# Side-chain swaps in a minibinder against a Flavobacteriaceae FMN-binding protein

Target sequence: MPDIIFSSIIRDLKAALTTRDHSFRYFTLATTDNYGIPKIRTMVLRGADNNLNITIYTDKRSSKISHIAKQNRVSLLFFDPERLVQVSIQAKAKIEEDDQTLKNIWENIPQKSKKDYTTKFAPGSEIQKPEAVDYLENKHYFSAITFVPESIEYLRLKKPNHMRVLFKKKNSNWNGNYLVP

Starting binder sequence: GKEEVEKTFKKLFRALFAAEDTSKDMVQAEFNKAVKAIREAGEAAGGNNPEEVQAAIDAADDVKDIKHKAVIKAYQAGEDLLWDTYDESEELLS

Here is the predicted structure of the unmutated complex.
Amino acid sequence: MPDIIFSSIIRDLKAALTTRDHSFRYFTLATTDNYGIPKIRTMVLRGADNNLNITIYTDKRSSKISHIAKQNRVSLLFFDPERLVQVSIQAKAKIEEDDQTLKNIWENIPQKSKKDYTTKFAPGSEIQKPEAVDYLENKHYFSAITFVPESIEYLRLKKPNHMRVLFKKKNSNWNGNYLVP
Amino acid sequence: GKEEVEKTFKKLFRALFAAEDTSKDMVQAEFNKAVKAIREAGEAAGGNNPEEVQAAIDAADDVKDIKHKAVIKAYQAGEDLLWDTYDESEELLS
């Protein structure tokens, strides 16, 4: 019943948006750098819709932005260690370019979170010690990225039978097929 | 046969999901009532206690978060049991 599994994935991601300790709140994003080397980092889930379009917030100076600008195919990995559920997504990344959309998001995020996008120097810049970070008061480098899925793979390790399902988009619908786990 | 069993279990899964949504809505409604009662109590006490009112609202919000987590966990366990029952029914038909 792949359609039930697809519904469960959507429900998990939506629960992760509203529940502080949900395991899908953090996920691994893989990008390819300018030399073809895979790069990974942990991201915070900021949005998910009924087609598994996924949103993150980032600093537009970050290396992931330059990676995506050159080559926008990416992988996302969600893992729940309690249920042993893995969701792997192959997606195309779209950097948000509409200033009004970015302004609306920026005005509605918590003030505490805004500081992360106001550092004087870009993420990854060298500093002497952790407290040497300078923050700007009237400038930010906030950006958002939407990931549009091309395929989704679900793996659940359980007895008596593991479940592995590959979903591919066909004519605006998601079709799922069981695979050998 | 197998097609009829699958159709039945799809309906059962969808009913379980709807029950979870109802439970989450009840948790939200309880929180909304608590906030209203807290604000009314603050007004009845003279209206000059905004820090105490906000602290009580924050505590109610923490309770809401705990209850949402409990609902999610309970229905995840229910979903697992329903999968186990479905797998057993498929095995008997094979």
């Amino acid at each position: 019943m792949p359609d039930i599994i697809f519904s469960s994935i959507i429900r998990d991601l939506k629960a992760a948006l509203t529940t502080r300790d949900h395991s899908f709140r953090y996920f691994t994003l893989a990008t390819t750098d300018n030399y073809g080397i895979p790069k990974i980092r942990t991201m915070v889930l900021r949005g998910a819709d009924n087609n598994l379009n996924i949103t993150i917030y980032t600093d537009k100076r970050s290396s992931k932005i330059s990676h995506i600008a050159k080559q926008n195919r990416v992988s996302l990995l969600f893992f729940d260690p309690e249920r042993l559920v893995q969701v792997s997504i192959q997606a195309k990344a779209k950097i948000e370019e509409d200033d009004q959309t970015l302004k609306n998001i920026w005005e509605n995020i918590p003030q505490k979170s805004k500081k992360d996008y106001t550092t004087k120097f870009a993420p990854g810049s060298e500093i002497q010690k952790p407290e040497a970070v300078d923050y700007l008061e009237n400038k930010h480098y906030f950006s958002a990225i939407t990931f549009v899925p091309e395929s989704i793979e679900y793996l659940r390790l359980k007895k008596p039978n593991h479940m592995r399902v590959l979903f591919k988009k066909k004519n605006s619908n998601w079709n799922g097929n069981y695979l050998v786990p | 046969g197998k097609e009829e069993v699958e159709k039945t279990f799809k309906k059962l899964f969808r009913a379980l999901f709807a029950a979870e949504d109802t439970s989450k809505d009840m948790v939200q409604a309880e929180f909304n009532k608590a906030v209203k009662a807290i604000r009314e109590a603050g007004e009845a006490a003279g209206g000059n206690n905004p820090e105490e009112v906000q602290a009580a609202i924050d505590a109610a919000d923490d309770v809401k978060d705990i209850k949402h987590k409990a609902v999610i966990k309970a229905y995840q366990a229910g979903e697992d049991l329903l999968w186990d029952t479905y797998d057993e029914s498929e095995e008997l038909l094979s």

The target was a pyridoxamine 5'-phosphate oxidase Alr4036 family FMN-binding domain-containing protein from Flavobacteriaceae. The site ran from its Met1, along the helix spanning Asp3 to Thr18, into the loop from Thr19 to His22, and included Arg83 and a patch of strand and loop between Arg156 and Met163. The 94-residue binder faced this surface with two helices.

All structures and binding outcomes described here came from computation rather than experiment. Each variant was made from, and compared with, the working design, meaning the best design up to that point.

## The target's N-terminus and the Thr19 loop

Valine in place of both Trp83 and Tyr86 likely disfavored complex formation, and by a large margin. In the binder's second helix, Trp83 had lain against target Met1, Ile4, Ile5 and Met163, while Tyr86 also met Met1. The variant could not be placed reliably on the target. Valine was probably too short to cover this hydrophobic patch and is also a poorer helix former, although neither swap was tested alone.

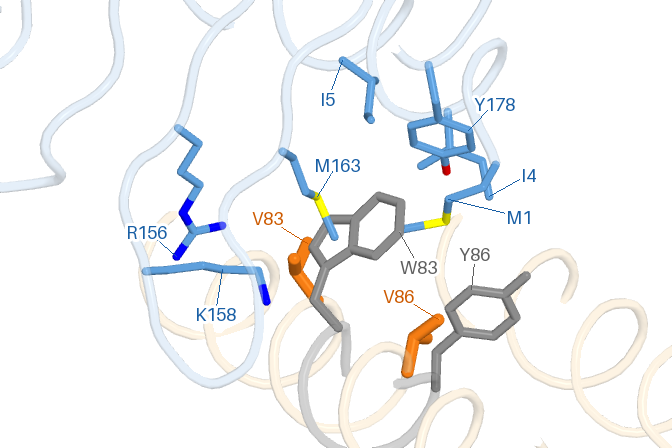
Valine in place of Trp83 and Tyr86 near target Met1, Ile4, Ile5 and Met163, with old side chains gray, new ones orange and target residues blue. Throughout, dashed lines are the polar contacts of just the one model drawn; the text follows the consensus of the predictions, so the two can differ.

With tryptophan in place of Glu6 and arginine in place of Lys69, the predicted hold on the target was far looser. Glu6, in the first helix, had rested on target Met1, while Lys69, in the second, had touched target Thr19 and formed a salt bridge with target Asp21. No dependable arrangement of the complex emerged. Arginine preserved the charge, so crowding by tryptophan was a plausible cause, but either swap could have been responsible.

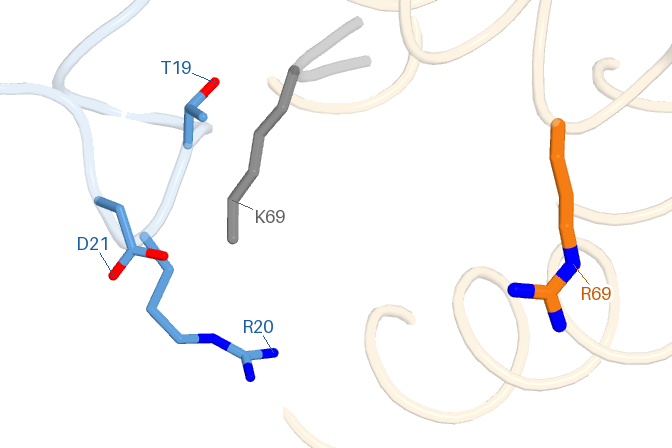
Arginine in place of Lys69, overlaid on the earlier design's pose beside target Thr19, Arg20 and Asp21.

Given threonine in place of Ile72, the binder was predicted to bind about as before. This second-helix isoleucine had leaned on target Thr19, whereas the smaller threonine only grazed target Ala15 and His22. The isoleucine's packing therefore seemed to contribute little.

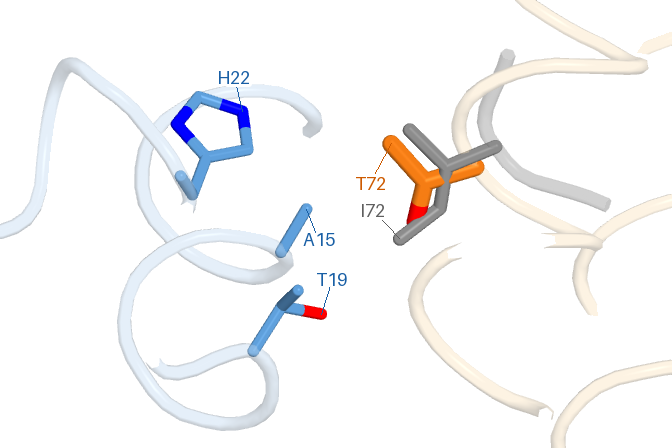
Threonine in place of Ile72, with target Ala15, Thr19 and His22.

Tyrosine in place of Asp65 likely left complex formation unaffected. The aspartate, in the second helix, had only skimmed target Thr18 to Arg20. Tyrosine settled against target Thr19 and Arg20 and hydrogen-bonded to target Asp21, while binder His68 gained a hydrogen bond to target Thr18. The contacts did not explain why these additions brought no benefit.

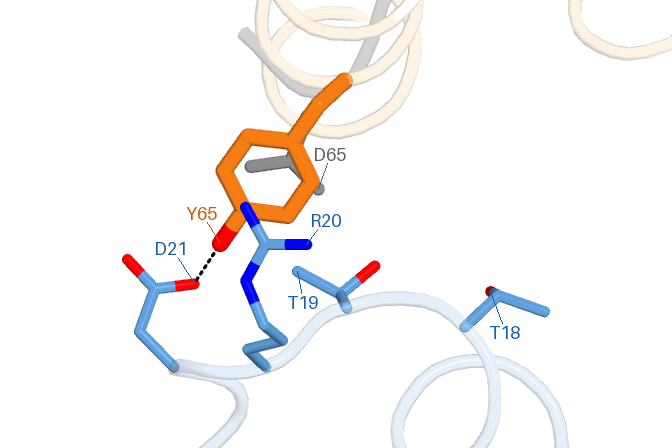
Tyrosine in place of Asp65, with target Thr18, Thr19, Arg20 and Asp21.

## The target helix and its flanking residues

With tyrosine in place of Phe17, the modelled hold was neither tighter nor looser. Both rings reached from the first helix to target Ile4 and Arg11, and the backbone hydrogen bond to Arg11 persisted. The added hydroxyl found no partner on the target, and a hydrogen bond from binder Glu79 to target Ser8 disappeared without evident cost.

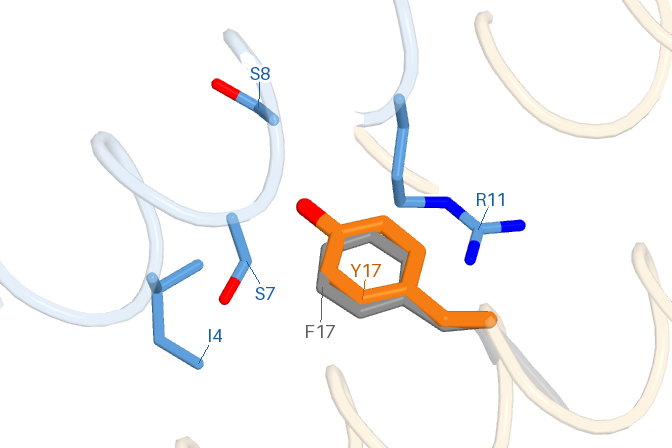
Tyrosine in place of Phe17, with target Ile4, Ser7, Ser8 and Arg11.

A binder with leucine in place of Asp80 was expected to bind as readily as before. The swap removed a salt bridge between the second helix and target Arg156, leaving only a glancing contact. Such ion pairs can yield little net energy because both charges must shed water, which may have applied here. The starting sequence remained the working design.

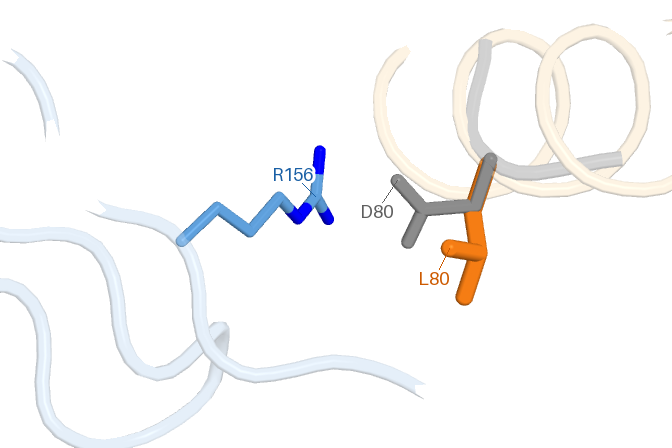
Leucine in place of Asp80, with target Arg156.

Tyrosine in place of Gln76 likely favored complex formation. Glutamine had extended from the second helix to target Arg83; tyrosine kept that contact and added hydrogen bonds to target Asp12 and His22. Its rigid ring presumably carried the hydroxyl to polar partners that glutamine had not engaged. Among the accompanying shifts, binder Tyr75 met target Arg11 and binder Glu79 paired with target Arg156, while binder Trp83 left target Ile4. Tyr76 entered the working design.

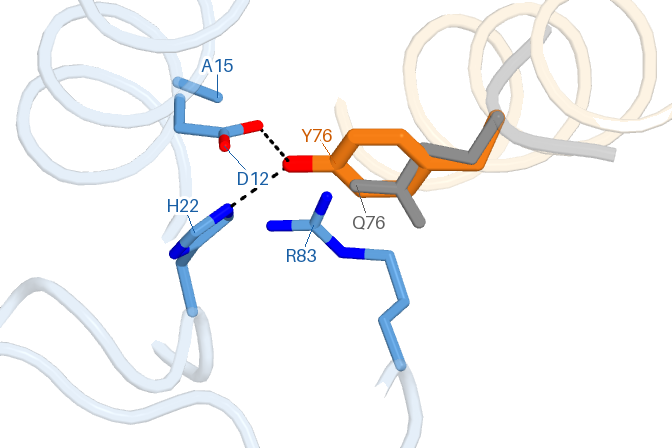
Tyrosine in place of Gln76, with target Asp12, Ala15, His22 and Arg83.

Glutamine in place of Lys69 left the computed hold essentially unchanged. The neutral side chain still lay against target Thr19 but gave up the contact and salt bridge with target Asp21. A positive charge thus appeared dispensable here, although the working design kept its lysine.

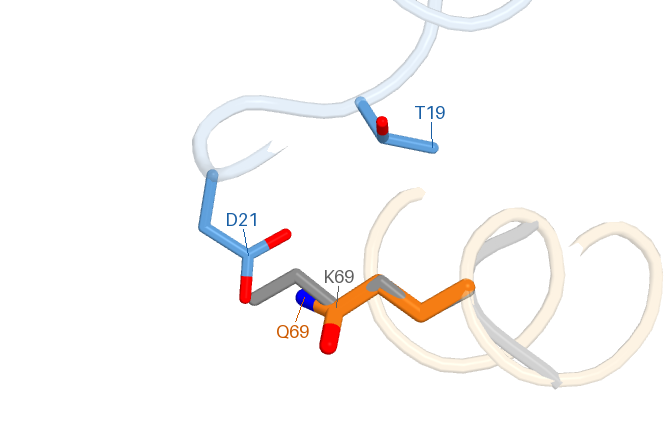
Glutamine in place of Lys69, with target Thr19 and Asp21.

With threonine in place of Ile72, now alongside Tyr76, the binder was again predicted to bind as before. Isoleucine had been seated against target Ala15 and Thr19, and threonine merely brushed these and His22. Binder Tyr76 gained packing against target Asp12, perhaps offsetting a small loss. The swap was not retained.

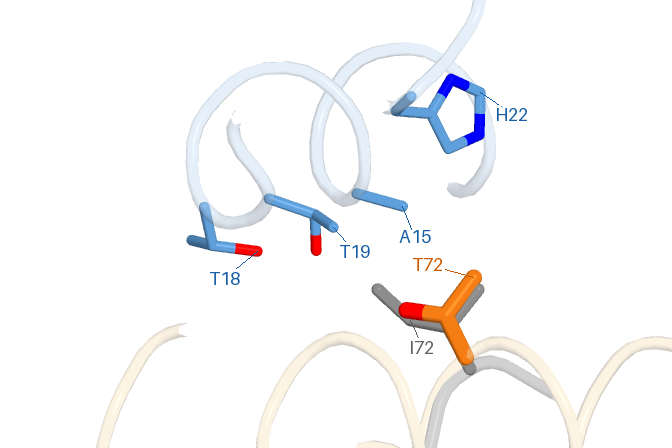
Threonine in place of Ile72, with target Ala15, Thr18, Thr19 and His22.

## Along the binder's first helix

Phenylalanine in place of Glu20, together with methionine in place of Glu90, likely favored complex formation. Glu20 had formed a salt bridge with target Arg11; the ring instead lay against Arg11 and Ala15, consistent with the way aromatic faces can cover arginine and small nonpolar groups. Binder Phe17 and Lys24 gained packing on target Ser8 and Thr18, respectively, although binder Asp61 and Asp62 lost salt bridges to target Arg20.

Position 90, in the second helix, made no persistent target contact with either side chain. Phe20 was therefore the more plausible contributor, but it was not isolated, and both swaps were carried forward.

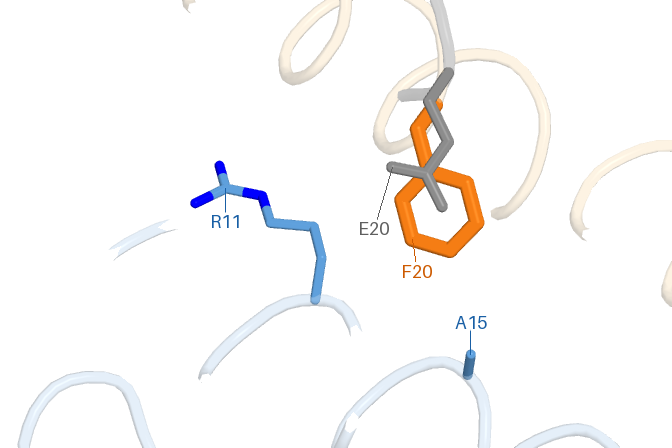
Phenylalanine in place of Glu20, with target Arg11 and Ala15.

With methionine in place of Lys10 and aspartate in place of Phe20, the predicted hold became far looser. Lys10 had contacted target Met1 and Ile4 while pairing with Asp3, and Phe20 had covered target Arg11 and Ala15. The variant had no trustworthy bound structure and was set aside. Loss of the charge pair, loss of the aromatic surface, or both could have accounted for the decline.

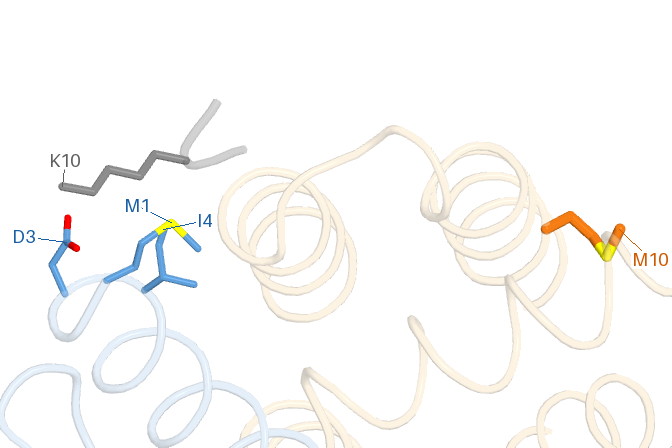
Methionine in place of Lys10, overlaid on the earlier design's pose beside target Met1, Asp3 and Ile4.

Carrying tryptophan in place of Phe20, the binder was expected to bind about as readily as the working design. The larger ring preserved contact with target Arg11 and Ala15 and reached Lys14, and the salt bridges to target Arg20 returned, while binder Ile72 lost its packing on target Thr19. Either aromatic residue seemed sufficient, and phenylalanine stayed.

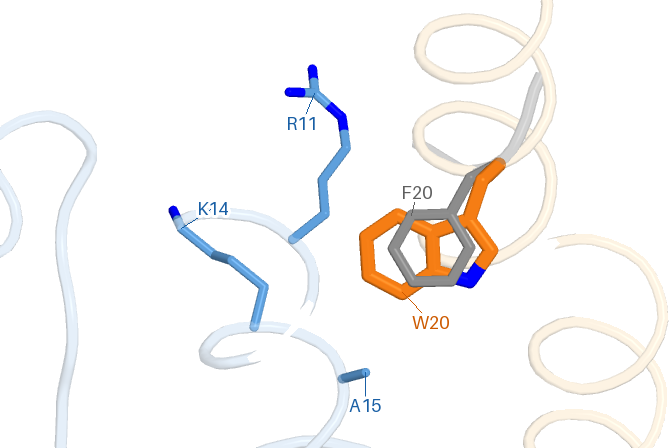
Tryptophan in place of Phe20, with target Arg11, Lys14 and Ala15.

Leucine in place of Arg14 likely made no appreciable difference to complex formation. A salt bridge to target Asp3 was exchanged for nonpolar contact with target Ile4. The trade may have been even because binder Lys10 still supplied Asp3 with a countercharge. Arg14 was retained.

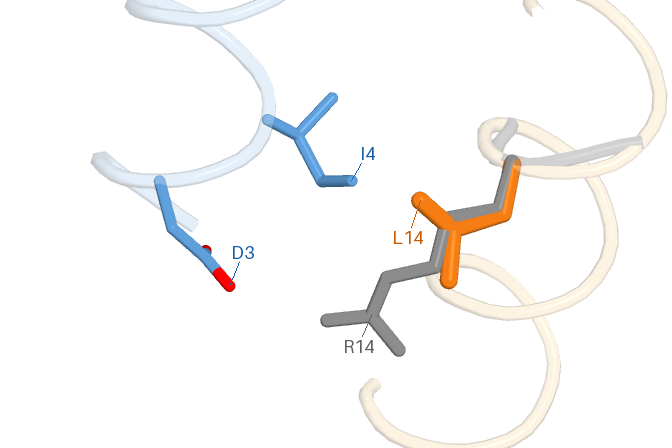
Leucine in place of Arg14, with target Asp3 and Ile4.

## The second helix opposite target Thr19 and Arg20

Aspartate in place of Ile72 tightened the modelled hold. Packing against target Ala15 and Thr19 gave way to a hydrogen bond with Thr19. In the first helix, binder Phe20 reached target Lys14, binder Asp21 formed a salt bridge with the same lysine, and binder Lys24 hydrogen-bonded to target Thr18. Threonine had made no hydrogen bond from position 72 and brought no gain, suggesting that the carboxylate offered something a small polar side chain alone did not. Asp72 joined the working design.

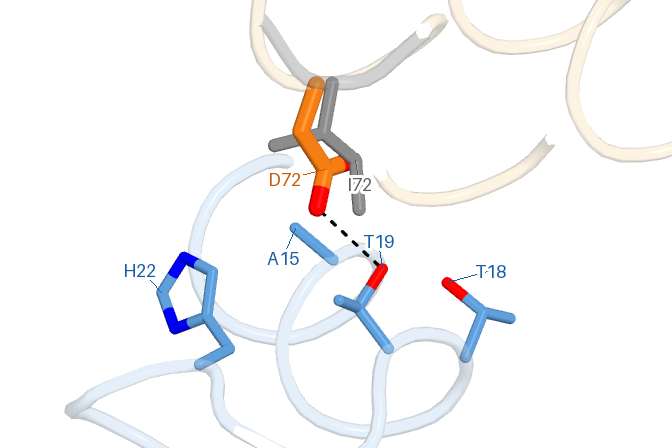
Aspartate in place of Ile72, with target Ala15, Thr18, Thr19 and His22.

With asparagine in place of Asp61 and leucine in place of Asp84, the binder was predicted to bind much as before. Asp61 had paired with target Arg20 in the current working design, whereas asparagine made no lasting target contact; position 84 had none before or after. Binder Asp62 also lost its bridge to Arg20, but binder Asp65 formed one, so neighboring acids could apparently substitute for one another. Neither swap was kept.

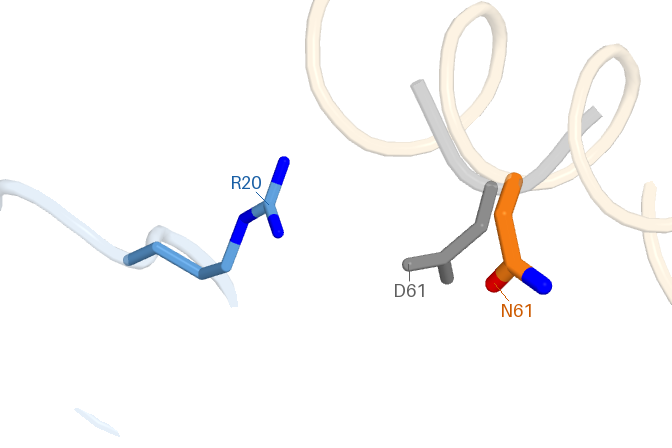
Asparagine in place of Asp61, with target Arg20.

## The interface as a whole

The best design carried phenylalanine in place of Glu20, aspartate in place of Ile72, tyrosine in place of Gln76 and methionine in place of Glu90. Its predicted binding was far better than that of the starting sequence, and its interface was modelled with confidence.

Final binder sequence: GKEEVEKTFKKLFRALFAAFDTSKDMVQAEFNKAVKAIREAGEAAGGNNPEEVQAAIDAADDVKDIKHKAVDKAYYAGEDLLWDTYDESMELLS

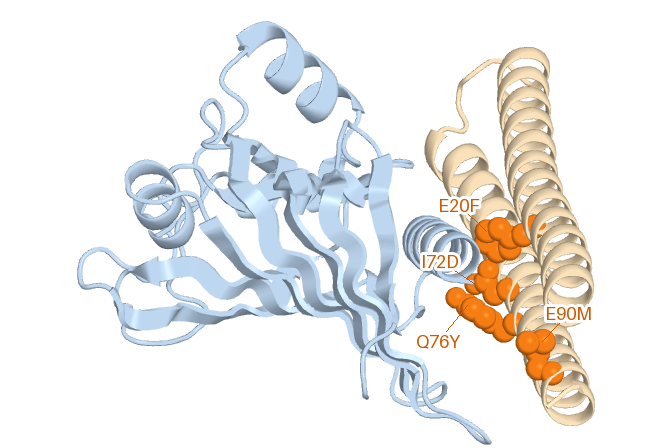
The whole final complex, with the target pale blue, the binder pale orange and side chains that differ from the start as orange spheres.

The predictions favored a binder that covered the target's N-terminal region with large rings: Phe9, Phe13, Trp83 and Tyr86 around target Met1, phenylalanine or tyrosine at position 17, and phenylalanine or tryptophan at position 20 over target Arg11 and Ala15. Toward the loop they favored specific hydrogen-bonding partners, namely tyrosine at position 76 for target Asp12 and His22, and aspartate at position 72 for target Thr19.

The salt bridges from binder positions 14, 61, 69 and 80 each appeared replaceable, and extra bulk at position 65 brought no predicted gain. The changes to avoid were established only as pairs: valine at both 83 and 86, tryptophan at 6 with arginine at 69, and methionine at 10 with aspartate at 20. Each pair altered a residue touching target Met1, suggesting that the predictions favored leaving that end of the interface intact.